Engineer: The target is a bacterial SCP2 domain-containing protein, possibly just one domain of it.

Its sequence is: MSGFSPKFRLSSHTLQIGIESVSGINTIQELQKRFKPEAARNVSATYLFAVRGQGGSMVLTKINDGEVSFEDVSNDANPNGKADCVISVNSDDLKQILEGNMSAMTAALSGVLAIEGELGLAMQLVPIFFDGQALM

The starting design, a 90-residue minibinder, is: SLEDAILAIKADNTMWQIMWLALKAKQTAKASSGKRRKQLEALVEEIGYNALDILKKFKNAKTRKQSQKTLQKAIRKHAEFKRKFKKIMA

Predicted complex (target, then binder):
């Protein structure tokens, strides 16, 4: 068991907390927290969230009529080919967006958040994952 | 107030429309070549600059009148950018 000291034993809950935030961002956890099933009704789409940089990951997000699944595809050879839309961002910039310091709209307009693919399907991400972001 | 809420909804909708137009122009530019691509790339830059300026003006507005003036600018710019995009694609 790596990371344990023989003189000090952490509880299982404390150990999990110590493991969870190595990079400061858990993309699947953040997307799960924000998912709004009611906004995903009548949506059938696959999205790739590509978080670049330190602690980054690639998460394939499949939505089918109010249901969602997440898969870490960081080690896949061709993850972009599986998605209708690819959303790309650096991990530091994603942190700013998630903390409310930059809106997703501002990030997309400035090129910080890149959105490619079926733009009609990408538009549906706003009410599903980004509802309630203030314009300002 | 209800008036402020309606203004905020209209501003939000207008700015999302401008953003999606910028992304569509960018995607179309990548699928284009020659003069059309250069024109679309220039339009993408113009839209991005103006949209970010308008968002800053909304953030800095201190009165309803200032927000309304900025909303009218956003509506005008959106219509202008749609027209430019259509002209390039004609």
């Amino acid at each position: 068991m790596s990371g344990f000291s023989p003189k000090f034993r952490l509880s299982s809950h404390t150990l999990q907390i110590g493991i969870e935030s190595v990079s400061g961002i858990n993309t699947i956890q953040e997307l799960q927290k924000r998912f709004k099933p009611e906004a995903a009704r009548n949506v059938s789409a696959t999205y790739l969230f590509a978080v670049r940089g330190q602690g980054g990951s690639m998460v394939l997000t499949k939505i089918n009529d109010g249901e969602v699944s997440f898969e870490d595809v960081s080690n896949d050879a061709n993850p972009n080919g599986k998605a209708d839309c690819v959303i790309s961002v650096n991990s530091d910039d994603l942190k700013q967006i998630l903390e409310g310091n930059m809106s997703a709209m501002t990030a997309a307009l400035s090129g910080v958040l890149a959105i490619e693919g079926e733009l009609g399907l990408a538009m549906q991400l706003v009410p599903i994952f980004f509802d309630g972001q203030a314009l300002m | 107030s209800l008036e402020d809420a309606i203004l905020a909804i209209k501003a939000d909708n207008t700015m999302w429309q401008i953003m999606w137009l910028a992304l569509k122009a960018k995607q179309t530019a990548k699928a284009s070549s020659g003069k059309r691509r250069k024109q679309l790339e220039a339009l993408v830059e113009e839209i991005g600059y103006n949209a970010l300026d308008i968002l800053k003006k909304f953030k800095n507005a201190k009165t309803r009148k200032q927000s309304q003036k900025t909303l009218q600018k956003a509506i005008r710019k959106h219509a202008e950018f749609k027209r430019k995009f259509k002209k390039i694609m004609a």

Where does the binder sit?

Analyst: On a largely helical, hydrophobic patch that includes target M105, L109, L119, M123 and V126, along with strand residue I115 and loop residues L135 and M136. The binder covers it with helices 1 and 2. Every structure and change in binding here is a prediction, not a measurement.

Engineer: Is the binder mutation L55->V expected to raise or lower affinity?

Analyst: It is expected to lower it sharply. L55, on helix 2, rests against target M105 and L135, and with valine no reliable bound arrangement emerges. The shorter, branched side chain probably cannot reach as far, and it suits a helix less well.

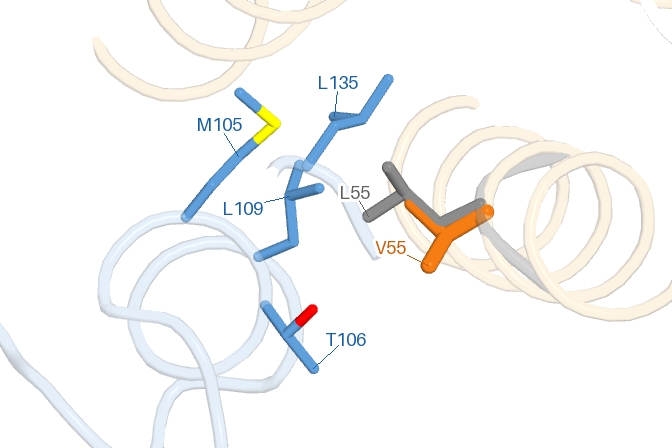
L55->V laid onto the earlier pose, with the old side chain gray, the new one orange, and target M105, T106, L109 and L135 blue. Each close-up shows one of several predicted models, with close polar atoms joined by dashes; the description keeps to bonds found in a majority of the models.

Engineer: Does W20->L reduce the binder's affinity?

Analyst: Yes, predicted affinity decreases. W20, on helix 1, covers target A122 and M123, whereas leucine keeps only M123. Binder W16 and M19 also come to touch M123, but L23 loses target I115. A broad ring may fill this space better.

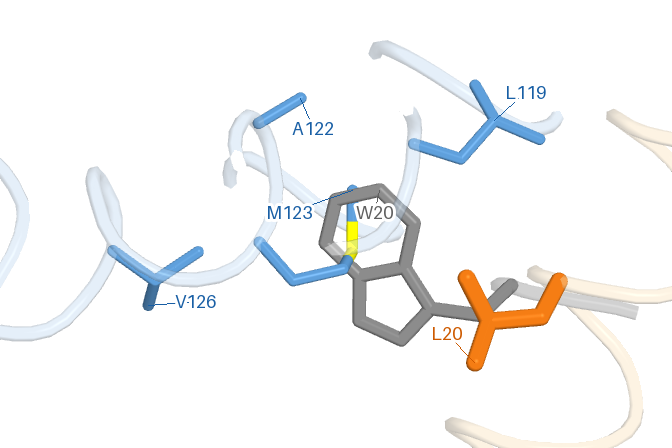
W20->L beside target L119, A122, M123 and V126.

Engineer: Does the variant with A11->S and Q27->E hold on more tightly?

Analyst: Seemingly not; its modelled grip loosens greatly. On helix 1, A11 only grazes target L135, while Q27 lies against target L119 and hydrogen-bonds to the G117 backbone. The variant cannot be placed with confidence. Glutamate lacks glutamine's hydrogen-bond donor, which may matter, but either mutation could be responsible.

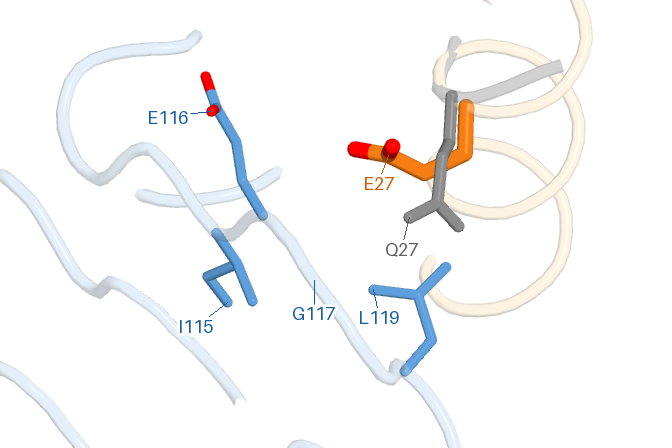
Q27->E laid onto the earlier pose, near target I115, E116, G117 and L119.

Engineer: How does W16->M look for binding?

Analyst: Very poor; predicted binding deteriorates badly. W16, on helix 1, spans target M105 and V126, and methionine leaves no dependable pose. In this design, at least, the large ring seems to be needed.

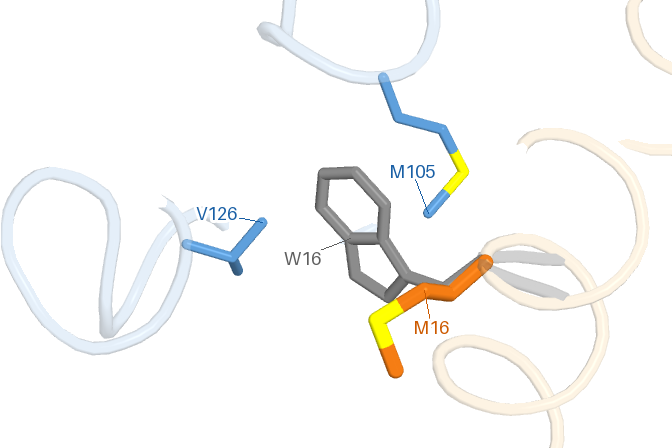
W16->M laid onto the earlier pose, near target M105 and V126.

Engineer: What would you expect if L23->V were applied?

Analyst: Expect much weaker binding. L23 reaches from helix 1 to target I115, and the variant's placement is uncertain. Valine is also hydrophobic, but may be too short to meet that strand.

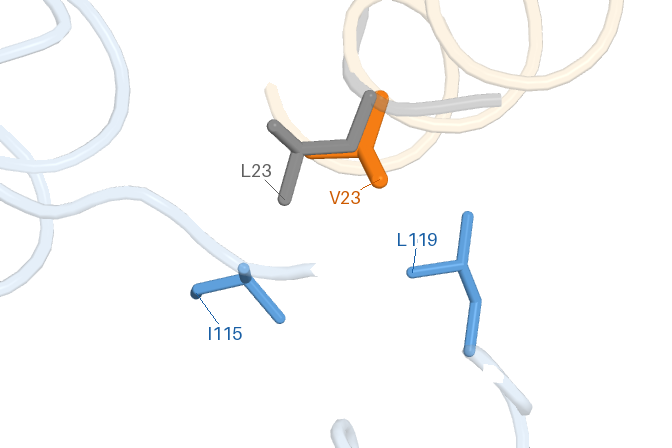
L23->V laid onto the earlier pose, near target I115 and L119.

Engineer: Can you tell me whether M19->Y with L52->H improves or worsens binding?

Analyst: It worsens predicted binding severely. M19, on helix 1, meets target M105, A108 and L109, while L52, on helix 2, meets T106, L109 and S110. No convincing complex results. Rigid, partly polar rings may fit this snug region badly, though their effects cannot be separated.

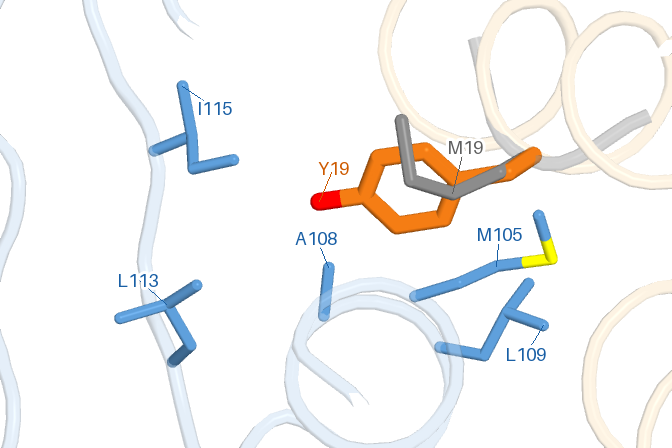
M19->Y laid onto the earlier pose, near target M105, A108, L109, L113 and I115.

Engineer: Is L52->W expected to enhance or reduce affinity?

Analyst: It is expected to reduce it greatly, so the starting design remains the running best. Leucine fits against target T106, L109 and S110, but tryptophan gives no trustworthy pose. Its bulk plausibly holds the helices apart.

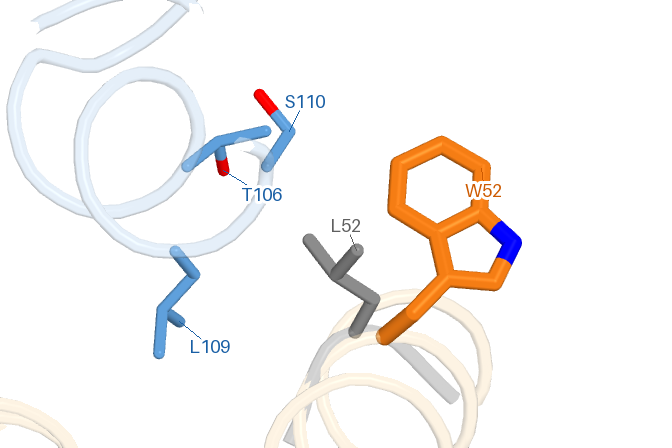
L52->W laid onto the earlier pose, near target T106, L109 and S110.

Engineer: Does G48->R reduce affinity for the target?

Analyst: No, predicted affinity increases greatly, and this becomes the running best. G48, on helix 2, hardly reaches target L109. Arginine lies against that residue and hydrogen-bonds to its backbone. Its long side chain likely supplies a polar anchor beside the hydrophobic patch, and replacing glycine may also steady the helix.

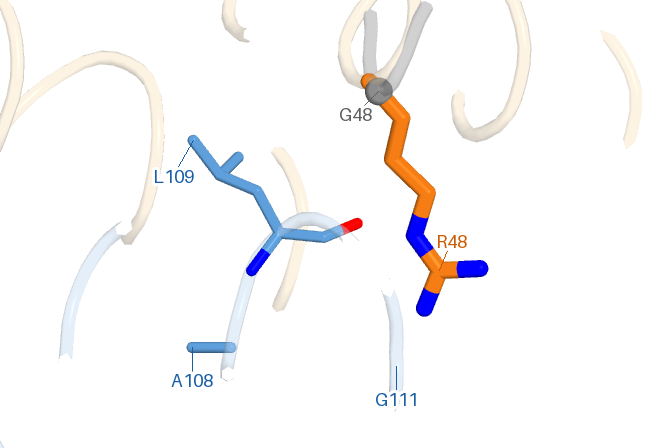
G48->R beside target A108, L109 and G111.

Engineer: With R48 carried forward, does the D12->L variant hold on more tightly?

Analyst: Seemingly not; its computed grip is far looser. Both side chains touch target L135 from helix 1. Elsewhere, binder L52 gains target S110 and W20 loses target I115. These small shifts do not explain so large a drop.

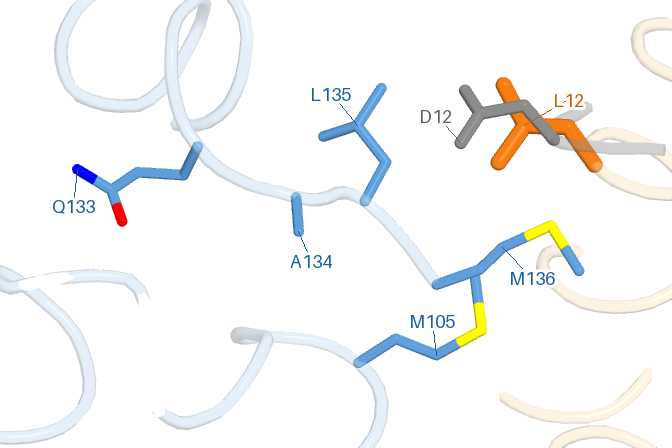
D12->L beside target M105, Q133, A134, L135 and M136.

Engineer: How does T14->K with W16->M look?

Analyst: Poor; modelled binding deteriorates greatly. T14, on helix 1, has no consistent target partner, while W16 lies on target M105 and V126. The variant has no reliable placement. Losing the ring is a plausible cause, given its earlier result alone, but lysine may contribute.

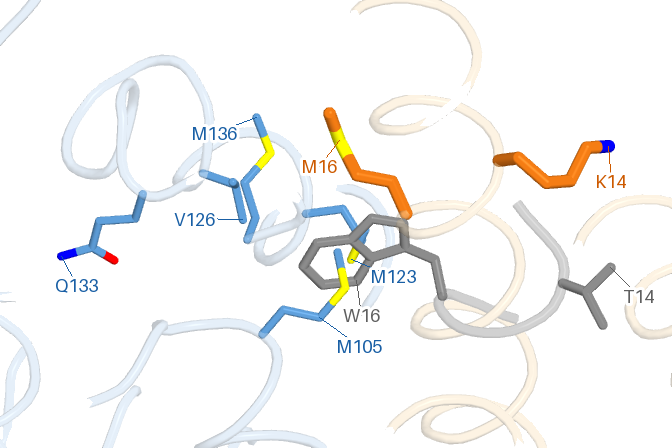
W16->M and T14->K with target M105, M123, V126, Q133 and M136.

Engineer: What would you expect from L52->M together with F58->M?

Analyst: Expect weaker binding, likely. On helix 2, position 52 keeps target L109 and adds T106, while position 58 trades target L135 for M136. Flexible methionines may pack less firmly than leucine and phenylalanine, but neither mutation is isolated.

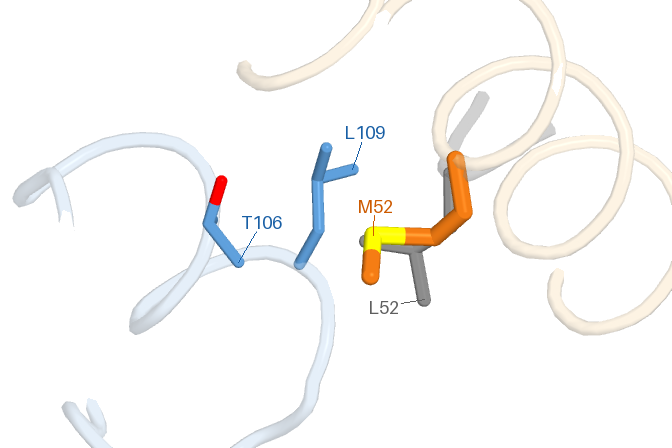
L52->M beside target T106 and L109.

Engineer: Does M19->V improve or worsen binding?

Analyst: It improves predicted binding, and V19 joins R48 in the running best. Valine keeps target M105 and L109 but gives up A108, and binder D12 loses target L135. Lost contacts do not explain a gain; perhaps a compact side chain lets the surfaces settle together more easily.

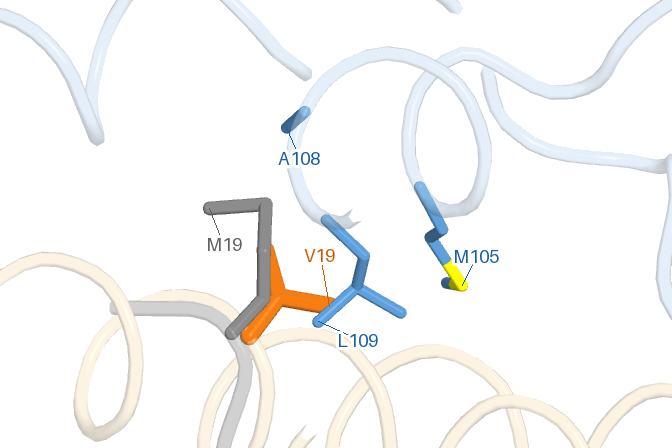
M19->V beside target M105, A108 and L109.

Engineer: Is A51->L with L55->H expected to be affinity-enhancing or affinity-reducing?

Analyst: It is expected to be strongly reducing. On helix 2, position 51 still touches target L109, while H55 keeps target L135 but loses M105. Binder V19 and L52 both lose L109, although L23 gains target A108. The larger L51 may displace its neighbours, and polar histidine may suit this greasy surface poorly.

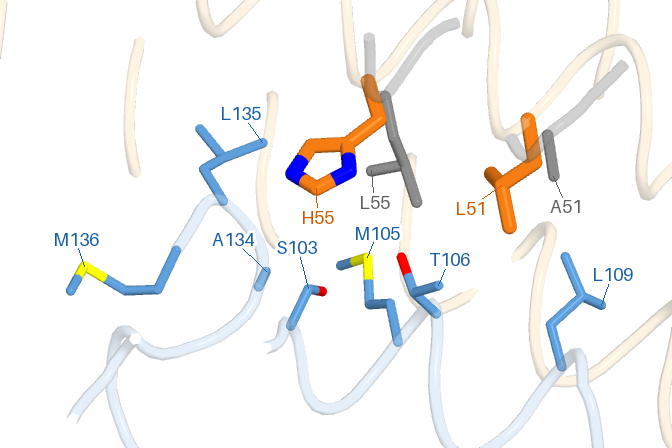
L55->H and A51->L with target residues including M105, T106, L109 and L135.

Engineer: Does W20->Y with A22->F reduce affinity?

Analyst: No, computed affinity increases, and both enter the running best. W20 touches target I115, A122 and M123 at this stage, whereas tyrosine meets L119 and M123. Nearby on helix 1, F22 rests on target L109, which alanine only brushes. Binder W16 gains M123, and R48 stops packing against L109 but keeps its hydrogen bond. The rings may cover the patch better, with credit going to the pair.

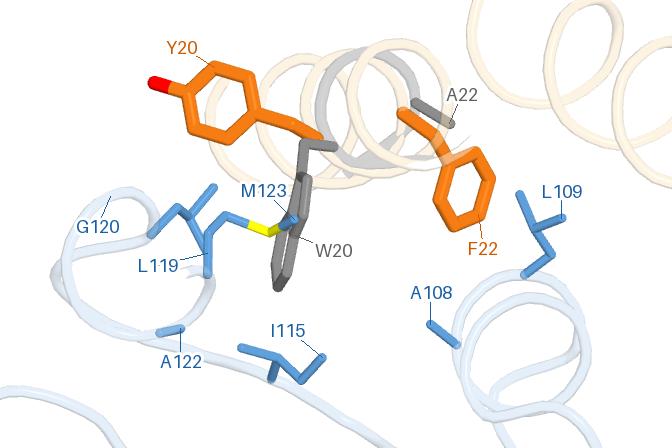
W20->Y and A22->F with target residues including L109, I115, L119, A122 and M123.

Engineer: On that background, does the W16->M variant hold on more tightly?

Analyst: Seemingly not; its predicted grip stays similar, so W16 is retained. Methionine keeps target M105, M123 and V126 and loses A104. Binder V19 gains M123, and K24 gains target L119. This mutation is very damaging in the starting design, so the changes since then may leave the interface less dependent on the ring.

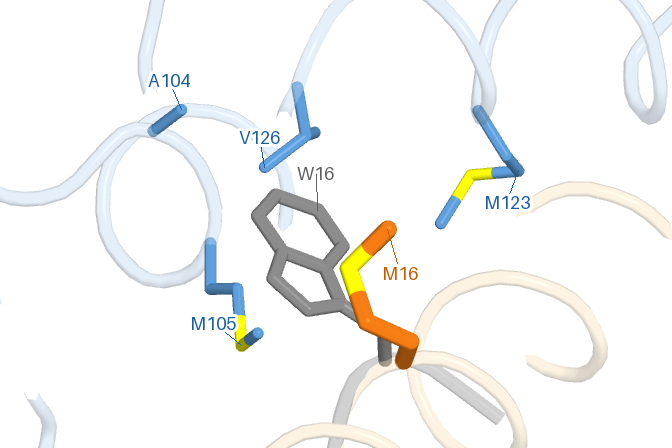
W16->M beside target A104, M105, M123 and V126.

Engineer: How does L7->K with V19->M look for binding?

Analyst: Poor; predicted binding deteriorates. L7, on helix 1, touches target M136, while lysine finds no stable partner. M19 regains target A108. Binder K30 forms a salt bridge with target E116 and L55 gains M136, but W16 loses target A104 and F58 loses L135. The result fits the earlier preference for V19, though losing L7 may also cost something.

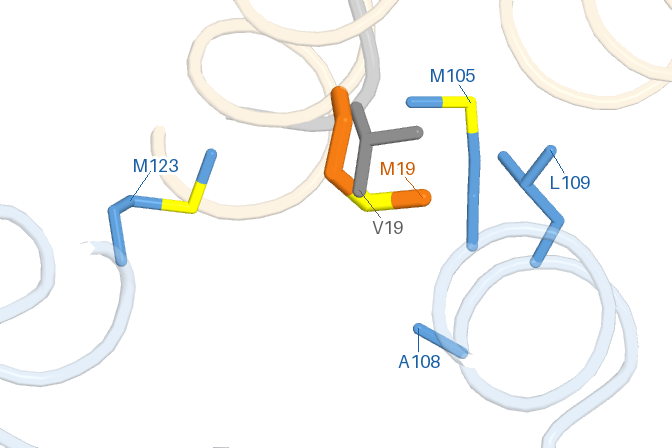
V19->M beside target M105, A108, L109 and M123.

Engineer: Which design ranks best overall?

Analyst: The one carrying M19->V, W20->Y, A22->F and G48->R. It is predicted to bind far better than the start, with a confidently modelled interface.

Its sequence is: SLEDAILAIKADNTMWQIVYLFLKAKQTAKASSGKRRKQLEALVEEIRYNALDILKKFKNAKTRKQSQKTLQKAIRKHAEFKRKFKKIMA

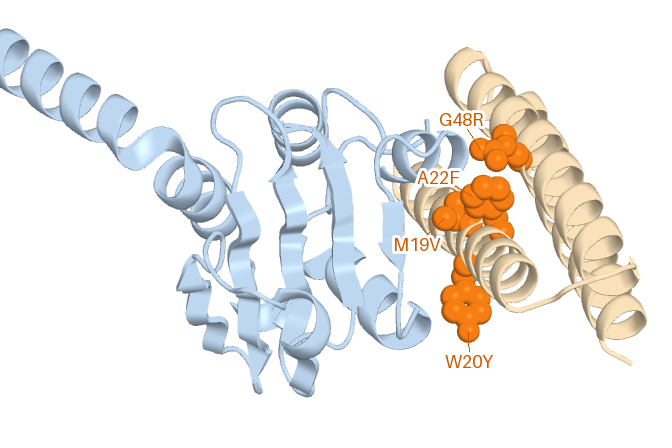
The whole final complex, with the target pale blue, the binder pale orange, and side chains that differ from the start as orange spheres.

Engineer: What does this target want from a binder?

Analyst: The predictions favor a hydrophobic face with closely matched side-chain sizes. On binder helix 1, that means M15 and W16 against target M105, compact V19 between M105 and L109, and L23 reaching I115 and L119. Aromatic Y20 and F22 are favored as a pair, covering target L119, M123 and L109. On helix 2, small A51 and medium-sized L52 meet target L109, while L55 and F58 cover L135. Polar binder residues add hydrogen bonds to the target backbone, Q27 at G117 and R48 at L109, with arginine giving the largest single gain.

The predictions disfavor shortening binder L23 or L55 to valine, tryptophan at 52, and leucine at 12 or 20. Polar rings at 19, 52 and 55 and glutamate at 27 are suspect too, though they appear only in paired mutations. Methionine at 16 is tolerated only in the improved interface, so each mutation needs judging alongside its neighbours.